# Varying a minibinder against ribosomal-protein-alanine N-acetyltransferase

The target is ribosomal-protein-alanine N-acetyltransferase from Maritalea.

Target sequence: MLKLATDRLYLRPPQMDDAAAIAAALSRYEVAKDMAHVPHPYSLEDAQAWLERQPQISPPYGQKFAIFTHEDQFCGMTGFTEREELPSLGYYMHPDFWGQGLMTEANWALIKWLFNGPGAPKITSGVFDYNIASLKVQQKLGFQTVGQSQVQSLAQNKEFAHIDTELTKDAFENAAPTLATLRKNT

Starting binder: MILKVEVKRYEDADIEYELIRIYFVQPDPNGRPLYGYREYEVTRFKNAKGKYLYVRRTRTVHYYR

Computed backbone of the complex, before any changes:
């Protein structure tokens, strides 16, 4: 089973038994509103349907990870969706785990896995322009702004400005000394 | 004036994409041709009840020579 680990977290592919935890996080409006494709309300059945559609073996550019503490608490999800033949990064975290640097820590492990393992010319991503916390996460990881879009939020039933970003391996590695310093002490 | 329309369809396991790029030409302030394209993306996926949900994305217009 593919598994990534950090000082505080482990990441593994989502499983059907994660459905309740996924729904608990995505049913929170403060989470759903920052994701384009997450409707509100979001039900257990929506999480189960999403899990049923996941392939038994995901290609690297479509690989998803559920995020846990080492005490097996579900924190959130991160992973890639393939768009225009490139991995597109998306992520969320349950509000109980916000403000602790955990999203950056999980994403650093995921991105390191992608660039050092399967490889990619770059990672794409994007953030609604009002989502300051996620912009800071992307900035810490070395993402650079490349454009802007108008993107519909299903939860808000409205379009918002969306900052389009990209990350190359070189930009990620230039950011890594700062992230490595934060993780020196196990 | 529309010059060309390109449509690409692709999917990742849980999301289906349709990308439409529209190439156009319009006069600049001096009446000379200015070429550009705009892109629309519609993604779709099914919810638990089998109903399709749609998300639209429109990128900023790109100009070129």

All structures here are computer models, and their binding effects are predicted, not measured.

## 1. Binder position 41

The first variant puts arginine in place of Glu41, a third-strand residue that forms a salt bridge with target Arg83 and lies near target Glu84. The change is predicted to weaken binding greatly, and no reliable pose emerges. Reversing the charge probably turns attraction to Arg83 into repulsion.

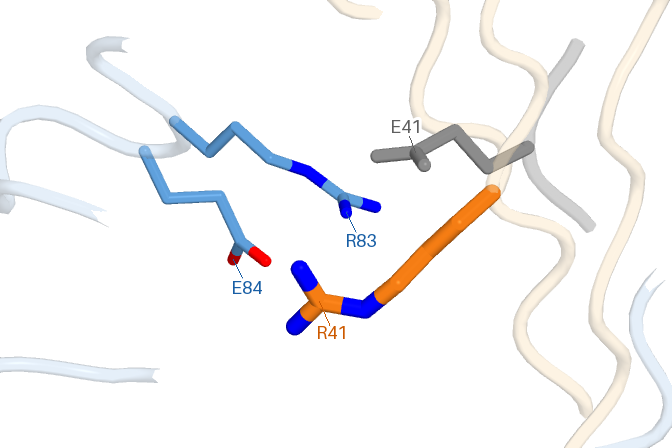
Arginine in place of Glu41, overlaid on the earlier pose near target Arg83 and Glu84, with the old side chain gray, the new one orange and target residues blue. These views use one predicted model apiece and draw its polar contacts as dashes; the text goes by what most predictions agree on, which may be fewer bonds.

## 2. Binder position 14

Tyrosine goes in place of Asp14, a loop residue that hydrogen-bonds to target Trp50. The variant ranks far lower, with its placement on the target uncertain. A bulky, neutral ring is probably a poor substitute for a compact carboxylate accepting a hydrogen bond.

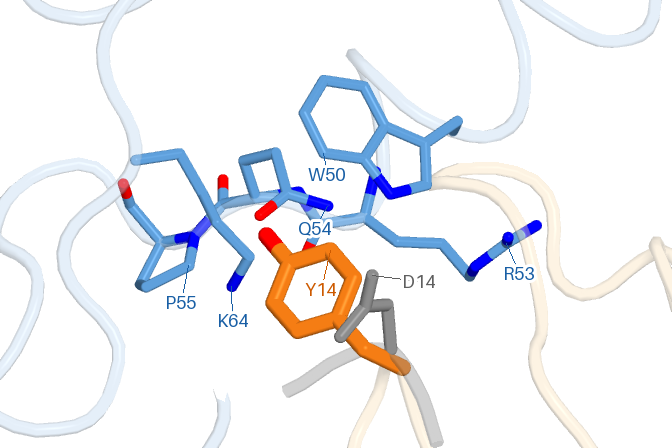
Tyrosine in place of Asp14, overlaid on the earlier pose near target Trp50, Arg53 and Lys64.

## 3. Binder positions 48 and 54

Lysine goes in place of both Ala48 and Tyr54. Loop residue Ala48 rests against target Glu45 and Asp46, bonding to the latter through its backbone, while Tyr54 only grazes target Gln152 and Leu154. Predicted binding weakens sharply, and the model settles on no pose. Lysine may fit poorly at 48 despite the nearby acids, though either change could be responsible.

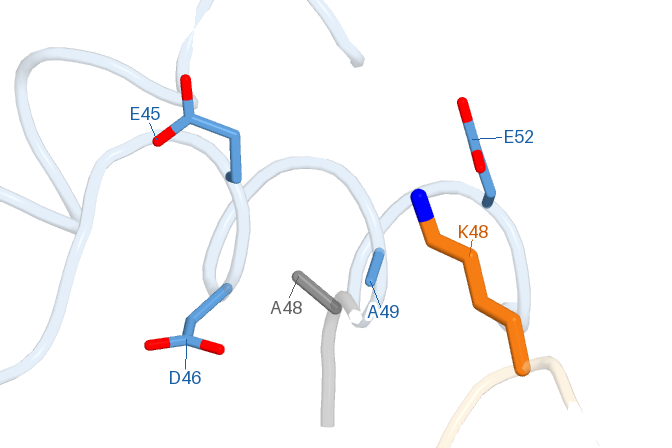
Lysine in place of Ala48, overlaid on the earlier pose near target Glu45, Asp46 and Ala49.

## 4. Binder positions 45 and 53

This variant has leucine in place of Phe45 and tyrosine in place of Leu53. Phe45 lies against target His37 and Leu154, and Leu53 against target Pro39 and Leu154. It ranks lower and lacks a trustworthy pose. Tyrosine may be too large for the nonpolar patch that Leu53 covers, but the two changes cannot be separated.

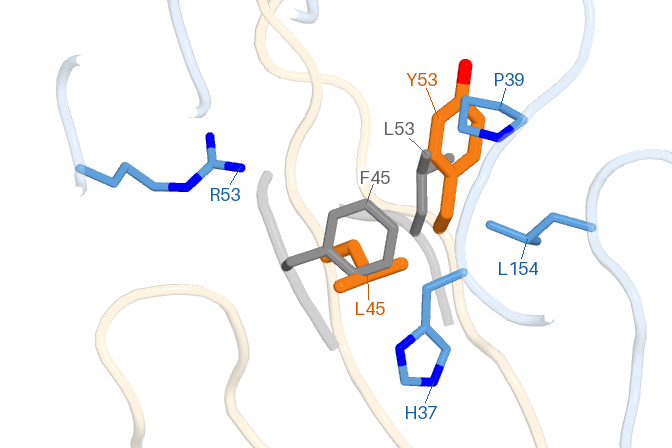
Leucine in place of Phe45 and tyrosine in place of Leu53, with target His37, Pro39 and Leu154.

## 5. Binder positions 53 and 57

Methionine goes in place of Leu53 and serine in place of Arg57, both on the fourth strand. Leu53 covers target Pro39 and Leu154. Arg57, though close to target Arg83, pairs with target Asp164, hydrogen-bonds to Ser149 and lies along Val151. The pair is predicted to weaken binding, leaving the pose uncertain. Serine lacks arginine's reach and charge, and flexible methionine may pack less snugly than leucine.

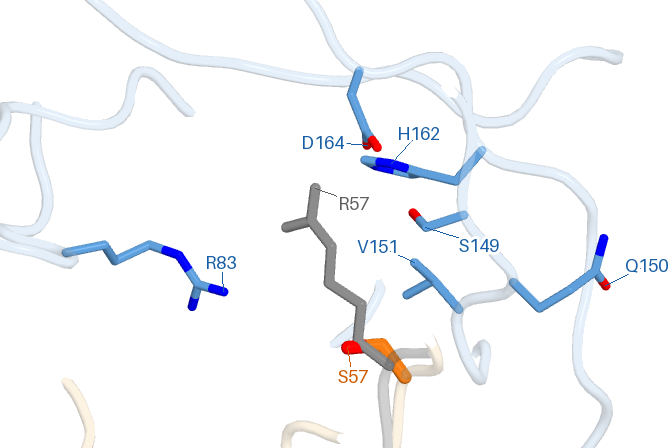
Serine in place of Arg57, with target Ser149, Val151 and Asp164.

## 6. Binder positions 45 and 58

Serine goes in place of Phe45, which touches target His37 and Leu154, and arginine in place of Thr58, whose backbone bonds to that of target Gln150. The variant ranks higher and becomes the working design.

Ser45 makes no lasting contact, so the aromatic ring appears dispensable. Arg58 keeps the backbone bond, leans on Gln150 and forms a salt bridge with target Glu159. These contacts may help, but neither change is tested alone.

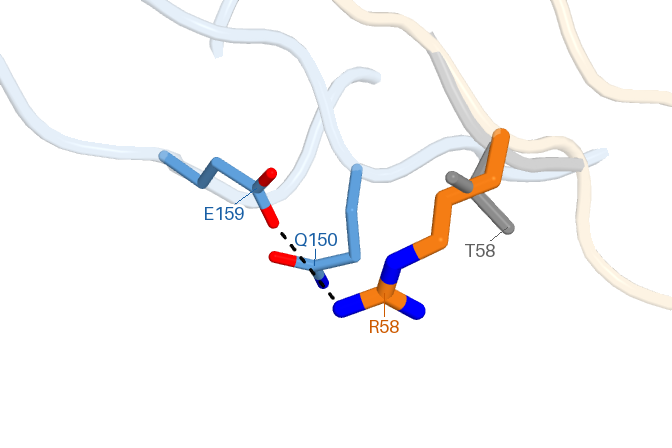
Arginine in place of Thr58, with target Gln150 and Glu159.

## 7. Binder positions 41 and 58

Arginine goes in place of Glu41, the partner of target Arg83, and serine in place of Arg58, which contacts target Gln150 and Glu159. The variant ranks far lower, with no dependable pose. The same charge reversal at 41 does comparable harm alone in variant 1, so it may suffice as an explanation.

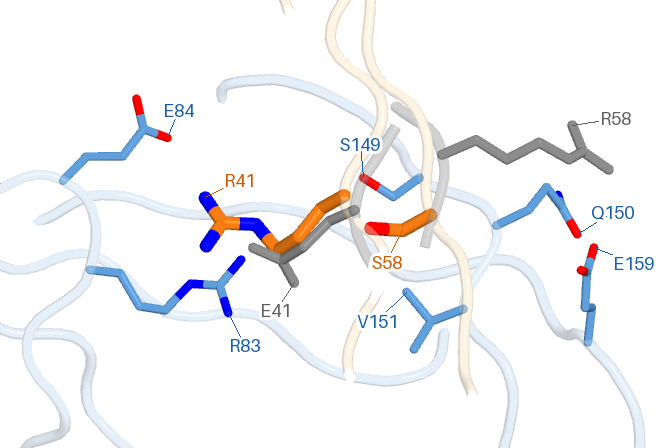
Serine in place of Arg58 and arginine in place of Glu41, overlaid on the earlier pose near target Arg83, Gln150 and Glu159.

## 8. Binder position 14

Leucine goes in place of Asp14, which now hydrogen-bonds to target Trp50 and sits against both it and target Arg53. A large weakening of binding is predicted. Leu14 retains only the contact with Arg53. As with tyrosine, the likely cost is losing a carboxylate suited to this hydrogen-bonding, positively charged spot.

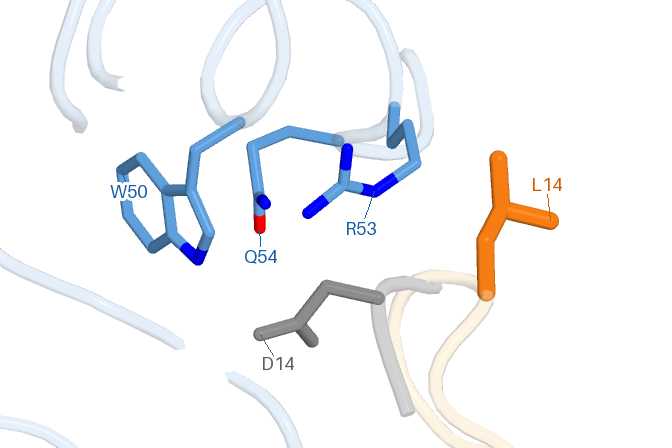
Leucine in place of Asp14, with target Trp50, Arg53 and Gln54.

## 9. Binder positions 39 and 58

Threonine goes in place of both Glu39 and Arg58. Glu39, on the third strand, sits near the like charge of target Glu84, while Arg58 contacts target Gln150 and Glu159. The combination is predicted to strengthen binding, and both changes enter the working design.

Thr39 has no persistent target contact. The restored Thr58 keeps only the backbone bond, and binder Asp14 gains a salt bridge with target Arg53. Relief of repulsion from Glu84 is a plausible reason, though not isolated, and arginine at 58 appears optional.

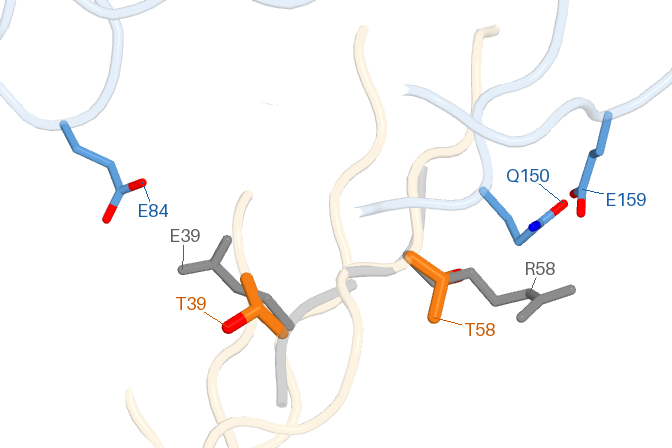
Threonine in place of Arg58 and Glu39, with target Glu84, Gln150 and Glu159.

## 10. Binder positions 10 and 60

The changes are arginine in place of Tyr10 and phenylalanine in place of Thr60. Tyr10, on the first strand, rests on target Glu84, and loop residue Thr60 hydrogen-bonds to the backbone of target Gln148. The ranking is essentially unchanged, so the working design stays.

Arg10 pairs with target Glu82, while Phe60 keeps the backbone pairing and lies over target Gln148 and Ser149. Binder Lys8 gains a salt bridge with target Glu84, but binder Asp14 loses its bridge to target Arg53. Gains and losses may cancel.

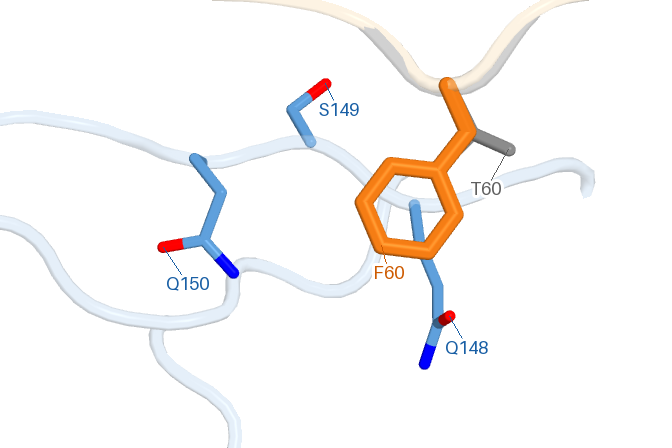
Phenylalanine in place of Thr60, with target Gln148, Ser149 and Gln150.

## 11. Binder position 56

Tyrosine goes in place of Arg56, which bonds through its backbone to target Gln152 and forms a salt bridge with target Glu159. Predicted binding stays about level, and the change is not kept. Tyr56 loses the bridge but preserves the backbone bonds, suggesting that strand pairing matters more here than charge.

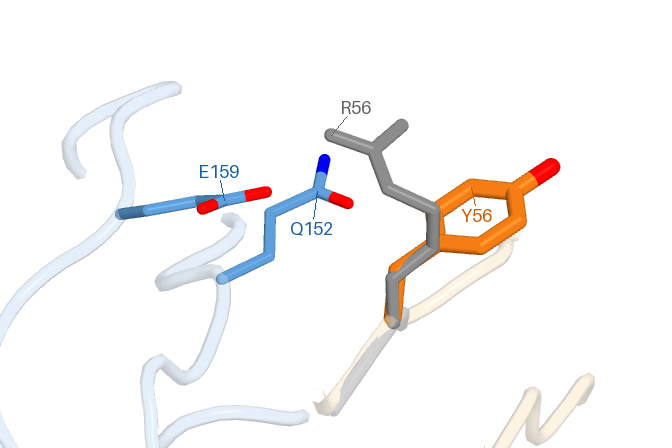
Tyrosine in place of Arg56, with target Gln152 and Glu159.

## 12. Binder positions 19 and 48

Lysine goes in place of Leu19, a second-strand residue touching target Glu84, and glycine in place of Ala48, which meets target Glu45 and Asp46. This variant ranks much lower.

Lys19 forms a salt bridge with Glu84, but binder Arg21 and Arg59 lose theirs, and binder Glu41 parts from target Arg83. Gly48 only brushes the target helix. Lysine may displace existing partners, and glycine may loosen the loop.

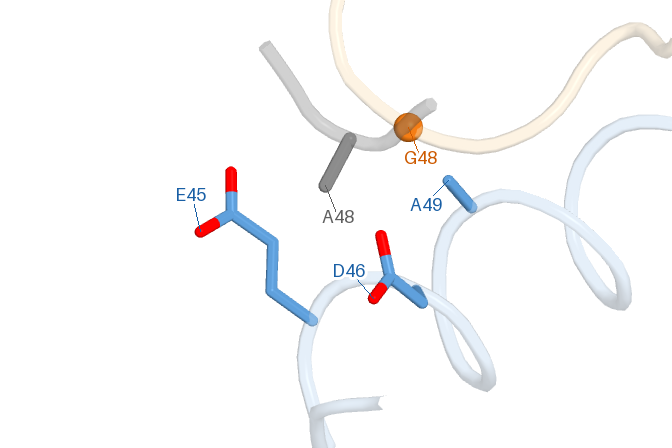
Glycine in place of Ala48, with target Glu45, Asp46 and Ala49.

## 13. Binder positions 41 and 48

Here the changes are tryptophan in place of Glu41, which pairs with target Arg83, and isoleucine in place of Ala48, which adjoins target Glu45 and Asp46. They are predicted to weaken binding greatly, and no convincing pose is found. Lost charge pairing, crowding at the helix, or both could explain it.

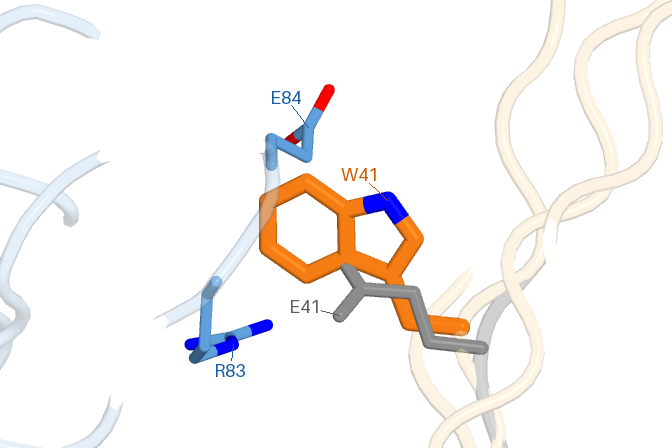
Tryptophan in place of Glu41, overlaid on the earlier pose near target Arg83 and Glu84.

## 14. Binder position 55

Alanine goes in place of Val55, a fourth-strand residue nestled among target Ala36, His37, Gln152 and Leu154. The variant ranks lower. Ala55 reaches only Leu154, probably leaving the site underfilled, and new hydrogen bonds elsewhere do not appear to compensate.

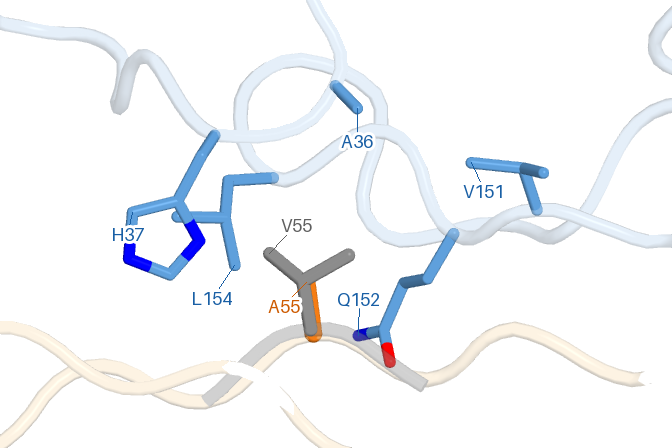
Alanine in place of Val55, with target Ala36, His37, Gln152 and Leu154.

## 15. Binder position 48

Leucine goes in place of Ala48, which touches target Glu45 and bonds through its backbone to target Asp46. Much weaker binding is predicted. Leu48 rests on Asp46, but the hydrogen bond and the Glu45 contact disappear. Together with the lysine, glycine and isoleucine variants, this suggests a close fit suited to alanine, though only leucine is tested alone.

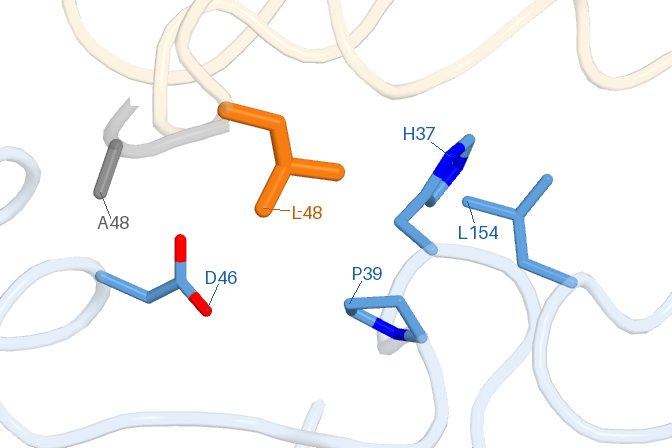
Leucine in place of Ala48, with the old binder overlaid on the new pose near target His37, Pro39, Asp46 and Leu154.

## 16. Binder position 15

Glycine goes in place of Ile15, a second-strand residue with no sustained target contact. The variant ranks higher and becomes the working design.

Gly15 makes no steady contact either, but its neighbors rearrange. Binder Asp12 pairs with target Arg83, and the backbone of binder Ala13 bonds to target Arg53 and Gln54. Binder Asp14 and Glu41 lose their bridges to Arg53 and Arg83, respectively, and binder Arg57 no longer sits close to Arg83. Glycine's flexibility may let the adjacent loop settle better.

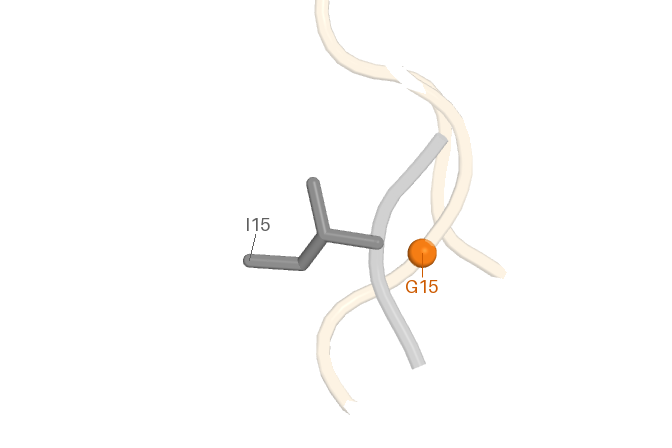
Glycine in place of Ile15, with no target residue near enough to be drawn.

## The resulting design

Variant 16 is the best overall, ranking far above the start with a confidently modelled interface. It carries glycine in place of Ile15, threonine in place of Glu39 and serine in place of Phe45.

Final binder: MILKVEVKRYEDADGEYELIRIYFVQPDPNGRPLYGYRTYEVTRSKNAKGKYLYVRRTRTVHYYR

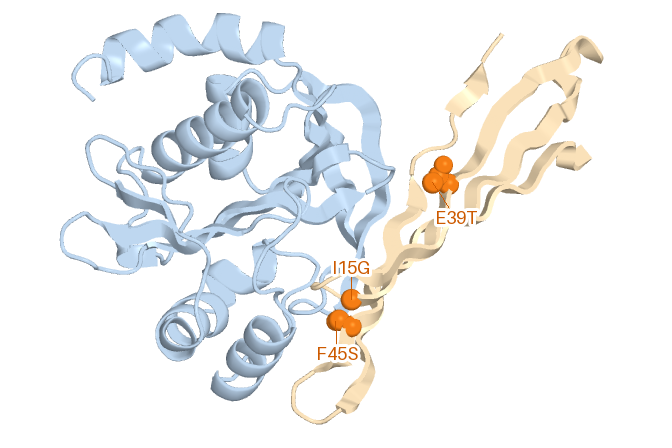
The whole final complex, with the target pale blue, the binder pale orange and side chains that differ from the start as orange spheres.

## What the predictions favor

The models favor backbone pairing of binder positions 56, 58 and 60 with target Gln152, Gln150 and Gln148, with some freedom in those side chains. Nearby, they favor medium-sized nonpolar residues: Val55 against target Ala36, His37 and Leu154, and probably Leu53 against target Pro39. Binder Arg57 supplies reach and charge toward target Asp164, though its role is not isolated.

At the target helix, the predictions favor alanine at binder position 48 and aspartate at 14, which finally bonds to target Trp50, Thr81 and Lys64. Target Arg83 appears to want an acidic partner, first binder Glu41 and later Asp12. Target Glu84 suits binder Arg21 and Arg59, with a neutral residue at 39.

The changes to avoid are a positive charge at binder position 41, bulky neutral residues at 14, extra bulk at 48 and a smaller side chain at 55. Added salt bridges do not reliably improve predicted binding, while a flexible residue just outside the interface can.